# Substitutions in a minibinder against a YolD-like protein

The target is a YolD-like family protein from Bhargavaea.

Target sequence: MLPEHLRELRKWQAEDDLVKQPDLSEWDLRQIQQEIDRAIRSRELTEVQTWRDGILHRHTGVIVSADISSQRIRLDEEWIEVAEIVHINVLE

Starting binder sequence: SPSMSREEIYRVMRDIASRAREIAEENGLDEDDIYDIGVELIREYIHEHGHHHHLRRRLLSSFFFFLALRAAN

Folding the sequences together gives this model.
């Protein structure tokens, strides 16, 4: 197999592995916001899943602050854009 | 990509939230109605300004985030 064929195959496989943007309803977005509120008030360990550019990421931590003007929450030391959140669950 | 900045999203969302609250107050409606009014105003904004990248999700998420956090405090 020629090297350029292998690179083309790997590129094709990587693009095929991308996750389509989750189609969140208004109800889903309201539920996400309610769980954010719960996580902020409880200060409990929280799992947050985000989607960006075809990739899902999982984050686990405590929501220690929120920035309304930039629409972000701070999960431990990491800022997360609220609009990228596709699932959130306060653990225990 | 040709998307709105975080500042621009916040301004648009804040204007929509302010208008939704005004409409609710003028009609004697409650907080749940502010949410529904705001969603309708967001739909109108998107219809008038086209389909910017992820605009619906960004405006709705920002709107719910803004209302919930201000109400919680």
């Amino acid at each position: 197999m020629l090297p350029e064929h292998l690179r083309e195959l790997r590129k094709w496989q990587a693009e095929d592995d991308l996750v389509k943007q989750p189609d969140l309803s208004e109800w889903d977005l309201r539920q996400i916001q309610q769980e954010i509120d719960r996580a902020i008030r409880s200060r409990e360990l929280t799992e947050v899943q985000t989607w960006r550019d075809g990739i899902l990421h999982r984050h686990t931590g405590v929501i220690v602050s929120a920035d309304i003007s930039s629409q972000r929450i701070r999960l431990d030391e990491e800022w997360i854009e609220v609009a990228e959140i596709v699932h959130i669950n306060v653990l225990e | 990509s040709p998307s709105m900045s975080r500042e621009e999203i916040y301004r648009v969302m804040r204007d929509i939230a302010s208008r939704a609250r005004e409409i609710a107050e003028e009609n004697g409606l409650d907080e749940d109605d502010i949410y529904d009014i705001g969603v309708e105003l967001i739909r109108e904004y998107i219809h008038e300004h086209g389909h910017h990248h992820h605009l619906r999700r960004r405006l709705l998420s920002s709107f719910f985030f803004f209302l919930a956090l201000r109400a919680a405090n």

All structures here were computed, and the binding outcomes were judged from those models rather than measured.

## A72L

Binder A72, in helix 3, only grazed target R41. The model suggested that A72L raised affinity above that of the starting design. Leucine packed against R41, probably because its longer side chain could reach the hydrocarbon portion of the arginine. This mutant became the best design so far.

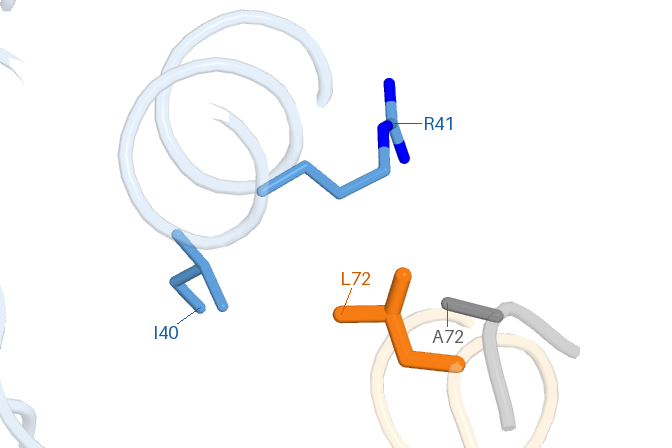
A72L beside target I40 and R41, with the old side chain in gray, the new one in orange and target residues in blue. Dashes in these pictures mark polar contacts in a single prediction; the discussion ignores those that don't recur across predictions.

## R56H and R57H

Both arginines lay in binder helix 3. R56 hydrogen-bonded to the backbone of target L24, while R57 packed against L24 and bonded to the backbone of target A83 and I85. The mutant's affinity was estimated to be lower than that of the best design so far. H56 made no lasting contact, and H57 touched target L29 but kept only the bond to A83. Histidine probably lacked the reach of arginine, and the pair was dropped.

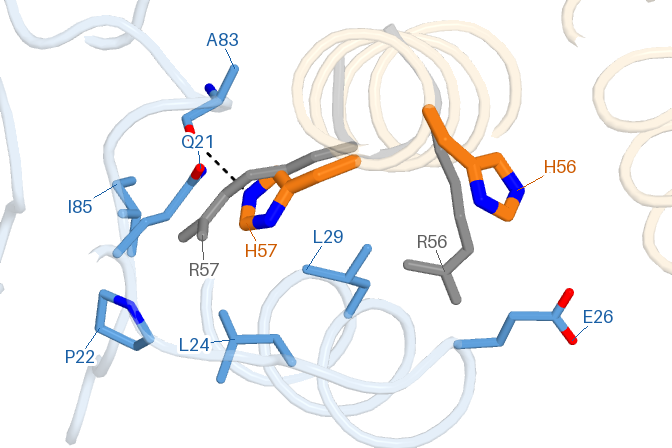
R56H and R57H with target L24, L29, A83 and I85.

## R57K and F65Y

R57K changed the same backbone-binding arginine, while F65Y altered a helix 3 ring that rested against target Q33, A66, Q71, I73 and V82. Together, the substitutions appeared to disfavor predicted binding strongly and were discarded. The mutant could not be placed reliably on the target. Lysine's reduced hydrogen-bonding capacity or tyrosine's added hydroxyl could have been responsible.

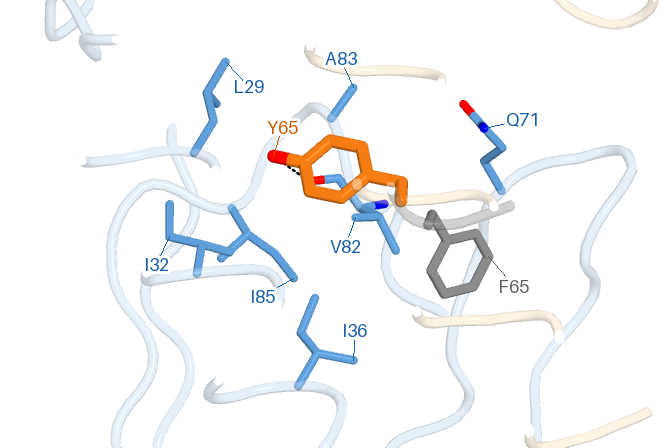
F65Y with target Q71, V82 and A83.

## F64K

Binder F64, in helix 3, lay against target L29, R30 and Q33. For predicted binding, F64K was very harmful, and phenylalanine stayed. No dependable binding mode emerged. Lysine presumably could not replace the ring's broad nonpolar face, and its positive charge may have been unwelcome beside R30.

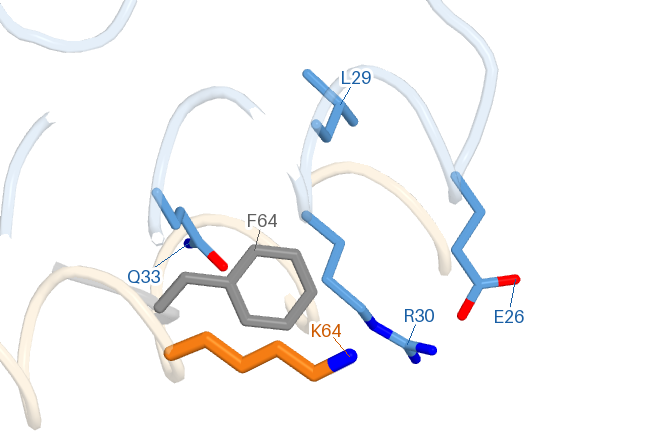
F64K with target L29, R30 and Q33.

## Y10T and F64L

Binder Y10, in helix 1, touched target I68, S69 and Q71, and F64 covered target L29, R30 and Q33. Versus the best design so far, Y10T with F64L was predicted to bind far worse and was set aside. Its position on the target was uncertain. Both substitutions replaced an aromatic ring with something smaller, so either could have cost packing.

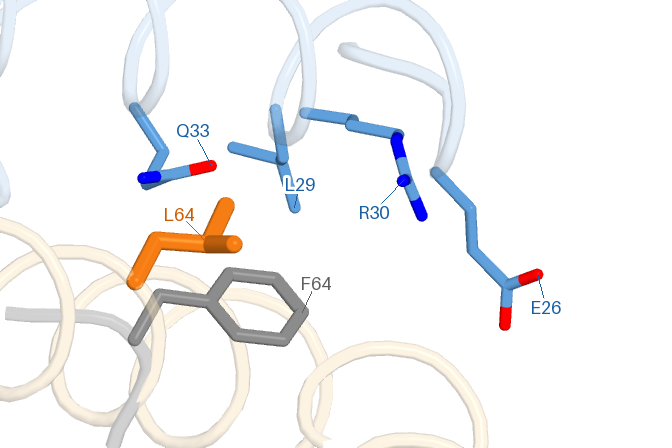
F64L with target L29, R30 and Q33.

## Y10Q

This mutant changed only the binder tyrosine facing target I68, S69 and Q71. According to the model, it probably bound less strongly, so Y10 was retained. Glutamine touched only Q71, and binder R6 lost its packing against target S70. The ring seemed to cover this target loop better than a narrow, polar side chain could.

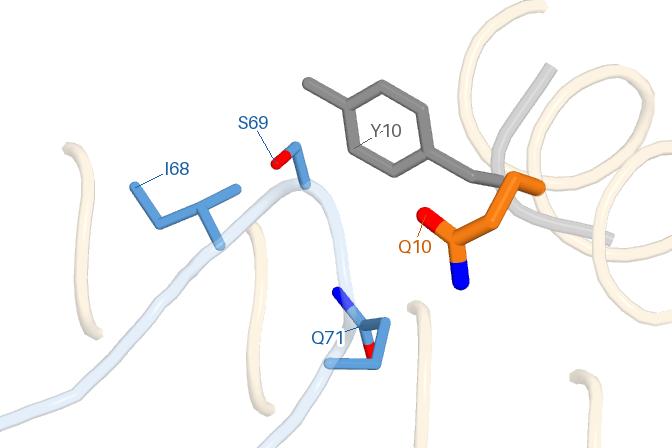
Y10Q with target I68, S69 and Q71.

## R43Q and F64E

Binder R43, in helix 2, formed a salt bridge with target E26, close to where F64 met target L29, R30 and Q33. The model suggested that R43Q with F64E left affinity much lower, and neither was kept. It gave no trustworthy arrangement of the complex. Glutamine could not supply the salt bridge, and glutamate put a charge in place of a packing ring, but their effects could not be separated.

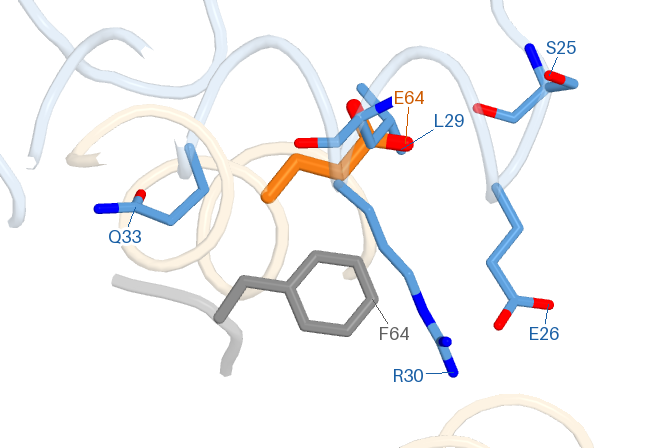
F64E with target E26, L29, R30 and Q33, the mutant overlaid on the earlier design's pose.

## Y10H and V39A

Binder Y10 lay against target I68, S69 and Q71, and binder V39, in helix 2, touched target E26. This mutant's affinity was estimated to be far below that of the best design so far, and it was rejected. Its docking was unresolved. Histidine's smaller, more polar ring may have covered the loop poorly, as glutamine had, although V39A was not tested separately.

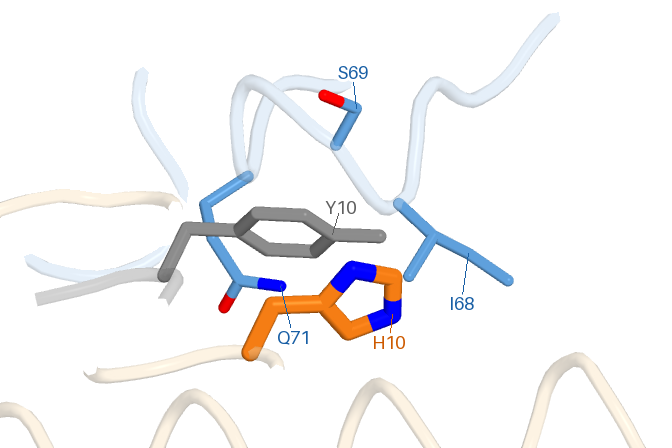
Y10H with target I68, S69 and Q71.

## A68R and L69Y

In binder helix 3, A68 touched target Q33, and L69 packed against target A66 and I68. Taken together, A68R and L69Y appeared to disfavor binding in the model and were not adopted. Arginine formed a salt bridge with target D37, and tyrosine kept leucine's partners. However, hydrogen bonds from binder H54 to target Q21 and from binder R57 to target I85 disappeared. The bulkier pair may have shifted the helix at a cost the new salt bridge did not repay.

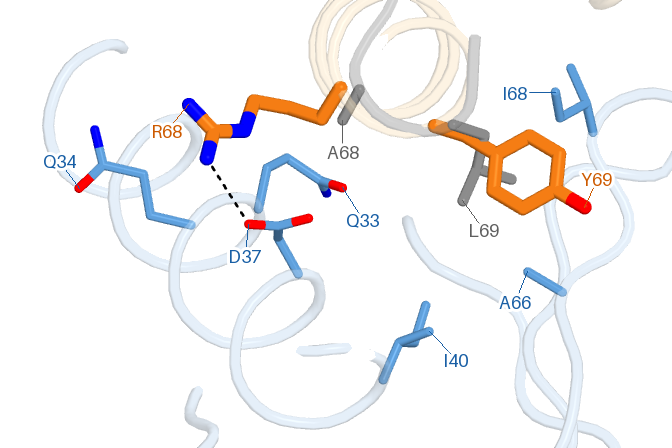
A68R and L69Y with target Q33, D37, A66 and I68.

## F65P and F66Y

Binder F65 sat among target Q33, A66, Q71, I73 and V82, and its neighbor F66 touched target I68. For predicted binding, F65P with F66Y was severely harmful, and both were discarded. The model settled on no credible complex. Proline lacks the backbone hydrogen that a helix needs and may have distorted helix 3, leaving the contribution of F66Y unknown.

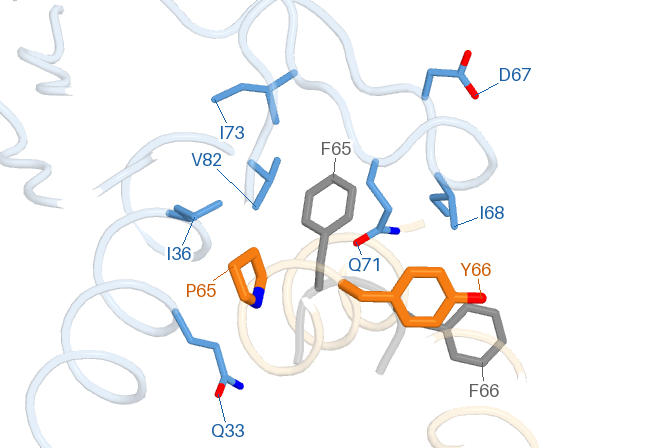
F65P and F66Y with target Q33, I68, Q71, I73 and V82.

## A68G and L69I

These substitutions changed binder A68, beside target Q33, and binder L69, against target A66 and I68. Versus the best design so far, the mutant was predicted to bind better, and both were carried forward. Glycine only brushed target Q33 and D37, while isoleucine kept leucine's partners. Elsewhere, binder I9, R57 and S61 gained packing against target Q71, Q21 and V82, respectively, although R57 lost its bond to target I85. Less bulk may have let the helix settle differently, but neither substitution could be credited alone.

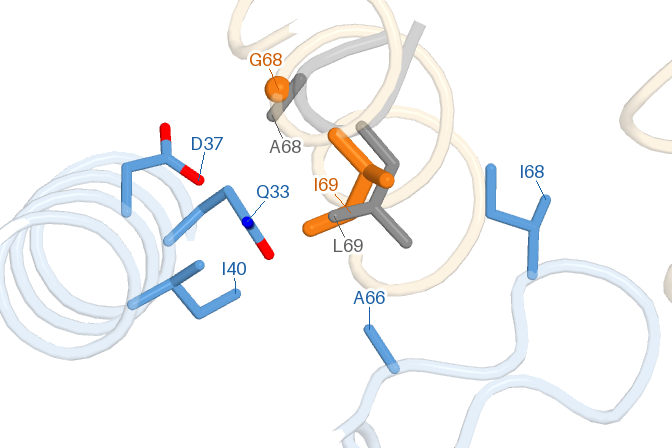
A68G and L69I with target Q33, D37, A66 and I68.

## F64W

Binder F64 still rested on target L29, R30 and Q33. In the model, the F64W mutant probably bound much less strongly, and it went no further. Tryptophan kept those partners and also reached target E26, but the contacts of binder I9 with target Q71 and binder R57 with target Q21 were lost. The larger ring may have displaced the binder, suggesting that this site rewarded a particular shape more than added surface.

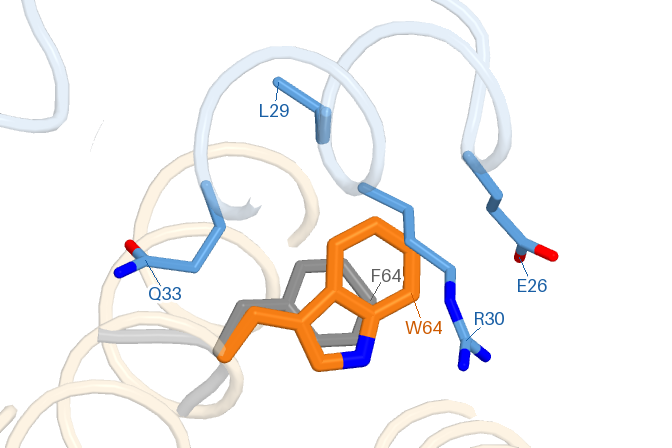
F64W with target E26, L29, R30 and Q33.

## R57Y and F65G

Binder R57 now packed against target Q21, L24, L29 and A83 and hydrogen-bonded to the backbone of P22. Binder F65 contacted target Q33, V82 and the stretch from A66 to I73. The model suggested that R57Y with F65G lowered affinity sharply, so the pair was dropped. No convincing pose was found. Tyrosine may have fitted the arginine's site poorly, and glycine removed the side chain at 65 altogether.

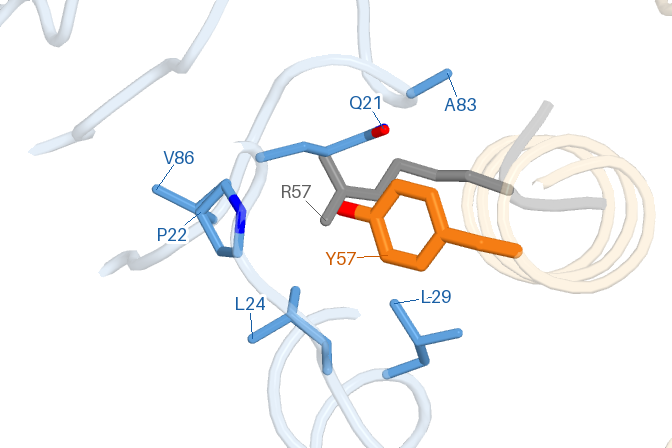
R57Y with target Q21, P22, L24, L29 and A83.

## D32F

Binder D32, in helix 2, made only glancing contact with target R30. The D32F mutant's affinity was estimated to be close to that of the best design so far, which stayed in place. Phenylalanine found no consistent partner, probably because the position was too peripheral. Binder R57 lost its contacts with target Q21 and P22 without an evident penalty.

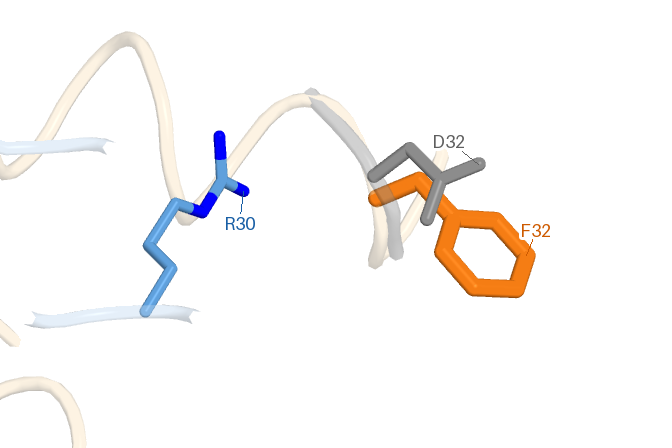
D32F with target R30.

## V39Y and F64V

Binder V39 touched target E26, and binder F64 spanned target L29, R30 and Q33. As a pair, V39Y and F64V appeared to disfavor predicted binding heavily and were rejected. Tyrosine still touched E26, but valine no longer reached R30, and binder F65 lost contact with target Q33 and R72. Thinner packing at 64 would fit the earlier mutants, although crowding at 39 could also have contributed.

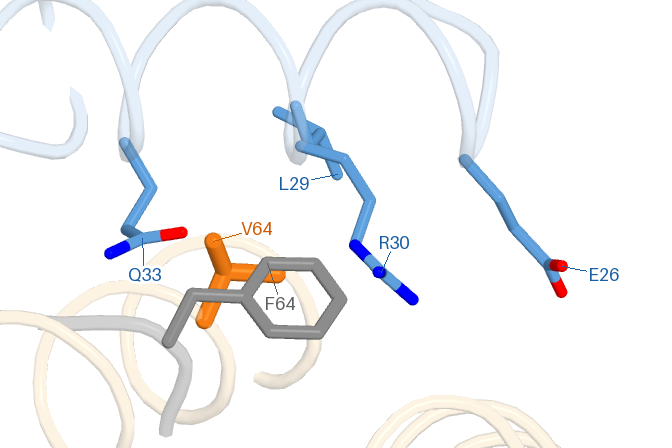
F64V with target L29, R30 and Q33.

## V39A and F65L

Here the substitutions fell on binder V39, against target E26, and binder F65, between target Q33, V82 and the A66 to I73 stretch. For predicted binding, V39A with F65L was beneficial, and this mutant became the best design so far. Alanine scarcely reached E26, which binder L60 now touched. Leucine packed against target Q33, I68, Q71 and V82, and a hydrogen bond involving backbone linked it to Q33.

A smaller hydrophobic side chain may have seated more comfortably at 65, though neither substitution was isolated. V39A had also accompanied Y10H, so its presence here cast more suspicion on the histidine in that earlier mutant.

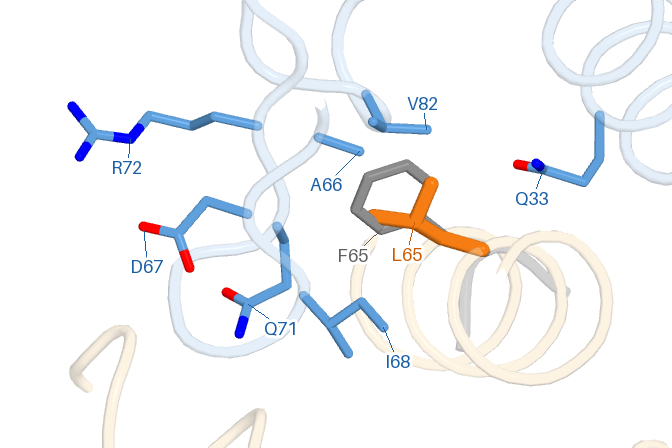
F65L with target Q33, I68, Q71 and V82.

## R57E

Binder R57 lay along target Q21, L24, L29 and A83 and bonded to the P22 backbone. Versus the best design so far, R57E was predicted to bind far worse, so arginine stayed. The mutant had no well-defined placement. Glutamate is shorter and its side chain cannot donate hydrogen bonds to backbone carbonyls. Arginine's combination of reach and donor groups probably mattered, consistent with the mutants containing histidine, lysine or tyrosine here.

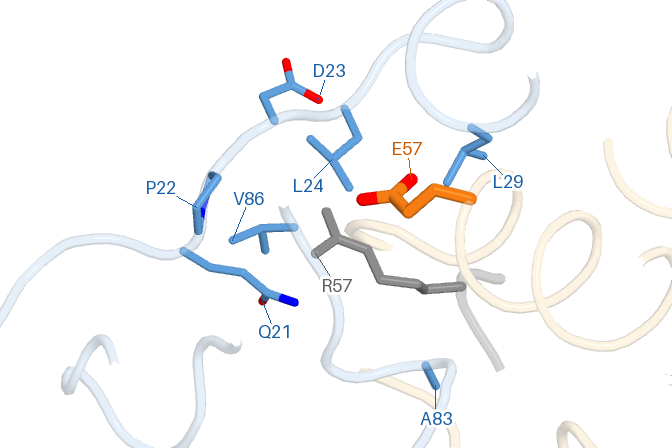
R57E with target Q21, P22, L24, L29 and A83.

## E40R

Binder E40, in helix 2, had no persistent contact with the target. By the model's estimate, the E40R mutant probably bound about as strongly, and it was not adopted. Arginine also found no partner, so the charge reversal presumably lay too far from the target to matter.

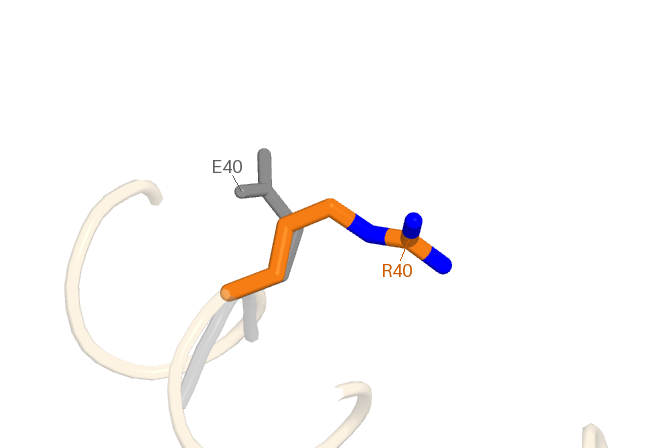
E40R, with no target residue near enough to be drawn.

## L60I and S61A

In binder helix 3, L60 packed against target E26 and L29, and S61 against target V82 and A83. The model suggested that L60I with S61A left affinity much lower, and neither was kept. Isoleucine retained leucine's partners, but alanine made only faint contact. The salt bridge from binder D36 to target R30 vanished, as did packing of binder R57 on target A83 and binder L65 on target I68. Either small change in shape may have unsettled the helix.

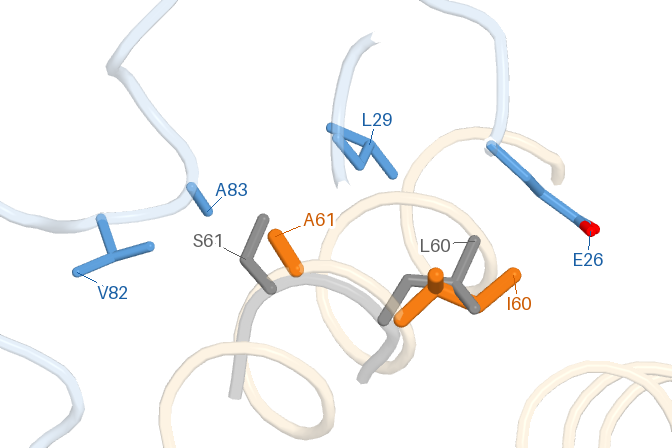
L60I and S61A with target E26, L29, V82 and A83.

## The overall best design

The best design carried V39A, F65L, A68G, L69I and A72L. It was predicted to bind far better than the starting design, and its interface was modelled with confidence.

Final binder sequence: SPSMSREEIYRVMRDIASRAREIAEENGLDEDDIYDIGAELIREYIHEHGHHHHLRRRLLSSFFLFLGIRALN

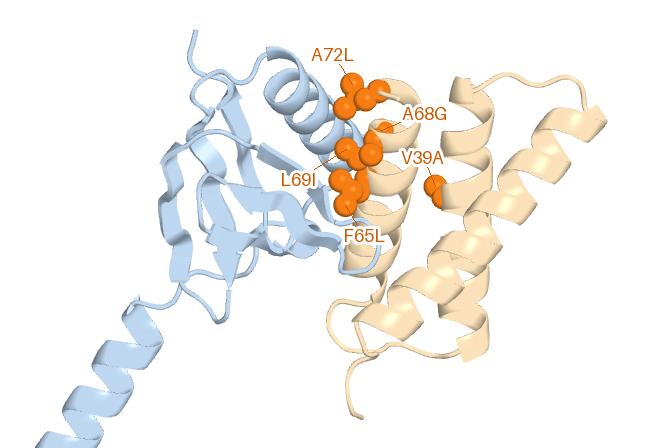
The final complex, with the target in pale blue, the binder in pale orange and side chains that differ from the start as orange spheres.

## What this target wants from a binder

The predictions favored a closely fitted helix 3. At binder position 64 they preferred phenylalanine against target L29, R30 and Q33, and at 57 arginine, reaching the target backbone near P22. Leucine at 72 added packing around target R41. Leucine at 65 and isoleucine at 69 suited the surface around target I68, with glycine at 68 and alanine at 39, although these were all adopted in pairs.

Binder Y10 was favored over the target I68 to Q71 loop. Evidence from paired substitutions also supported keeping binder R56, L60 and S61. Salt bridges from binder R6, D36 and R43 to target E81, R30 and E26, respectively, completed the modelled interface, but none was tested alone.

The predictions argued against replacing F64, R57 or Y10, against large side chains at both 68 and 69, and, in paired mutants, against tyrosine, proline or glycine at 65. The substitutions tried at 32 and 40 made little difference. Extra contacts did not guarantee better predicted binding, and even conservative changes along helix 3 could be costly.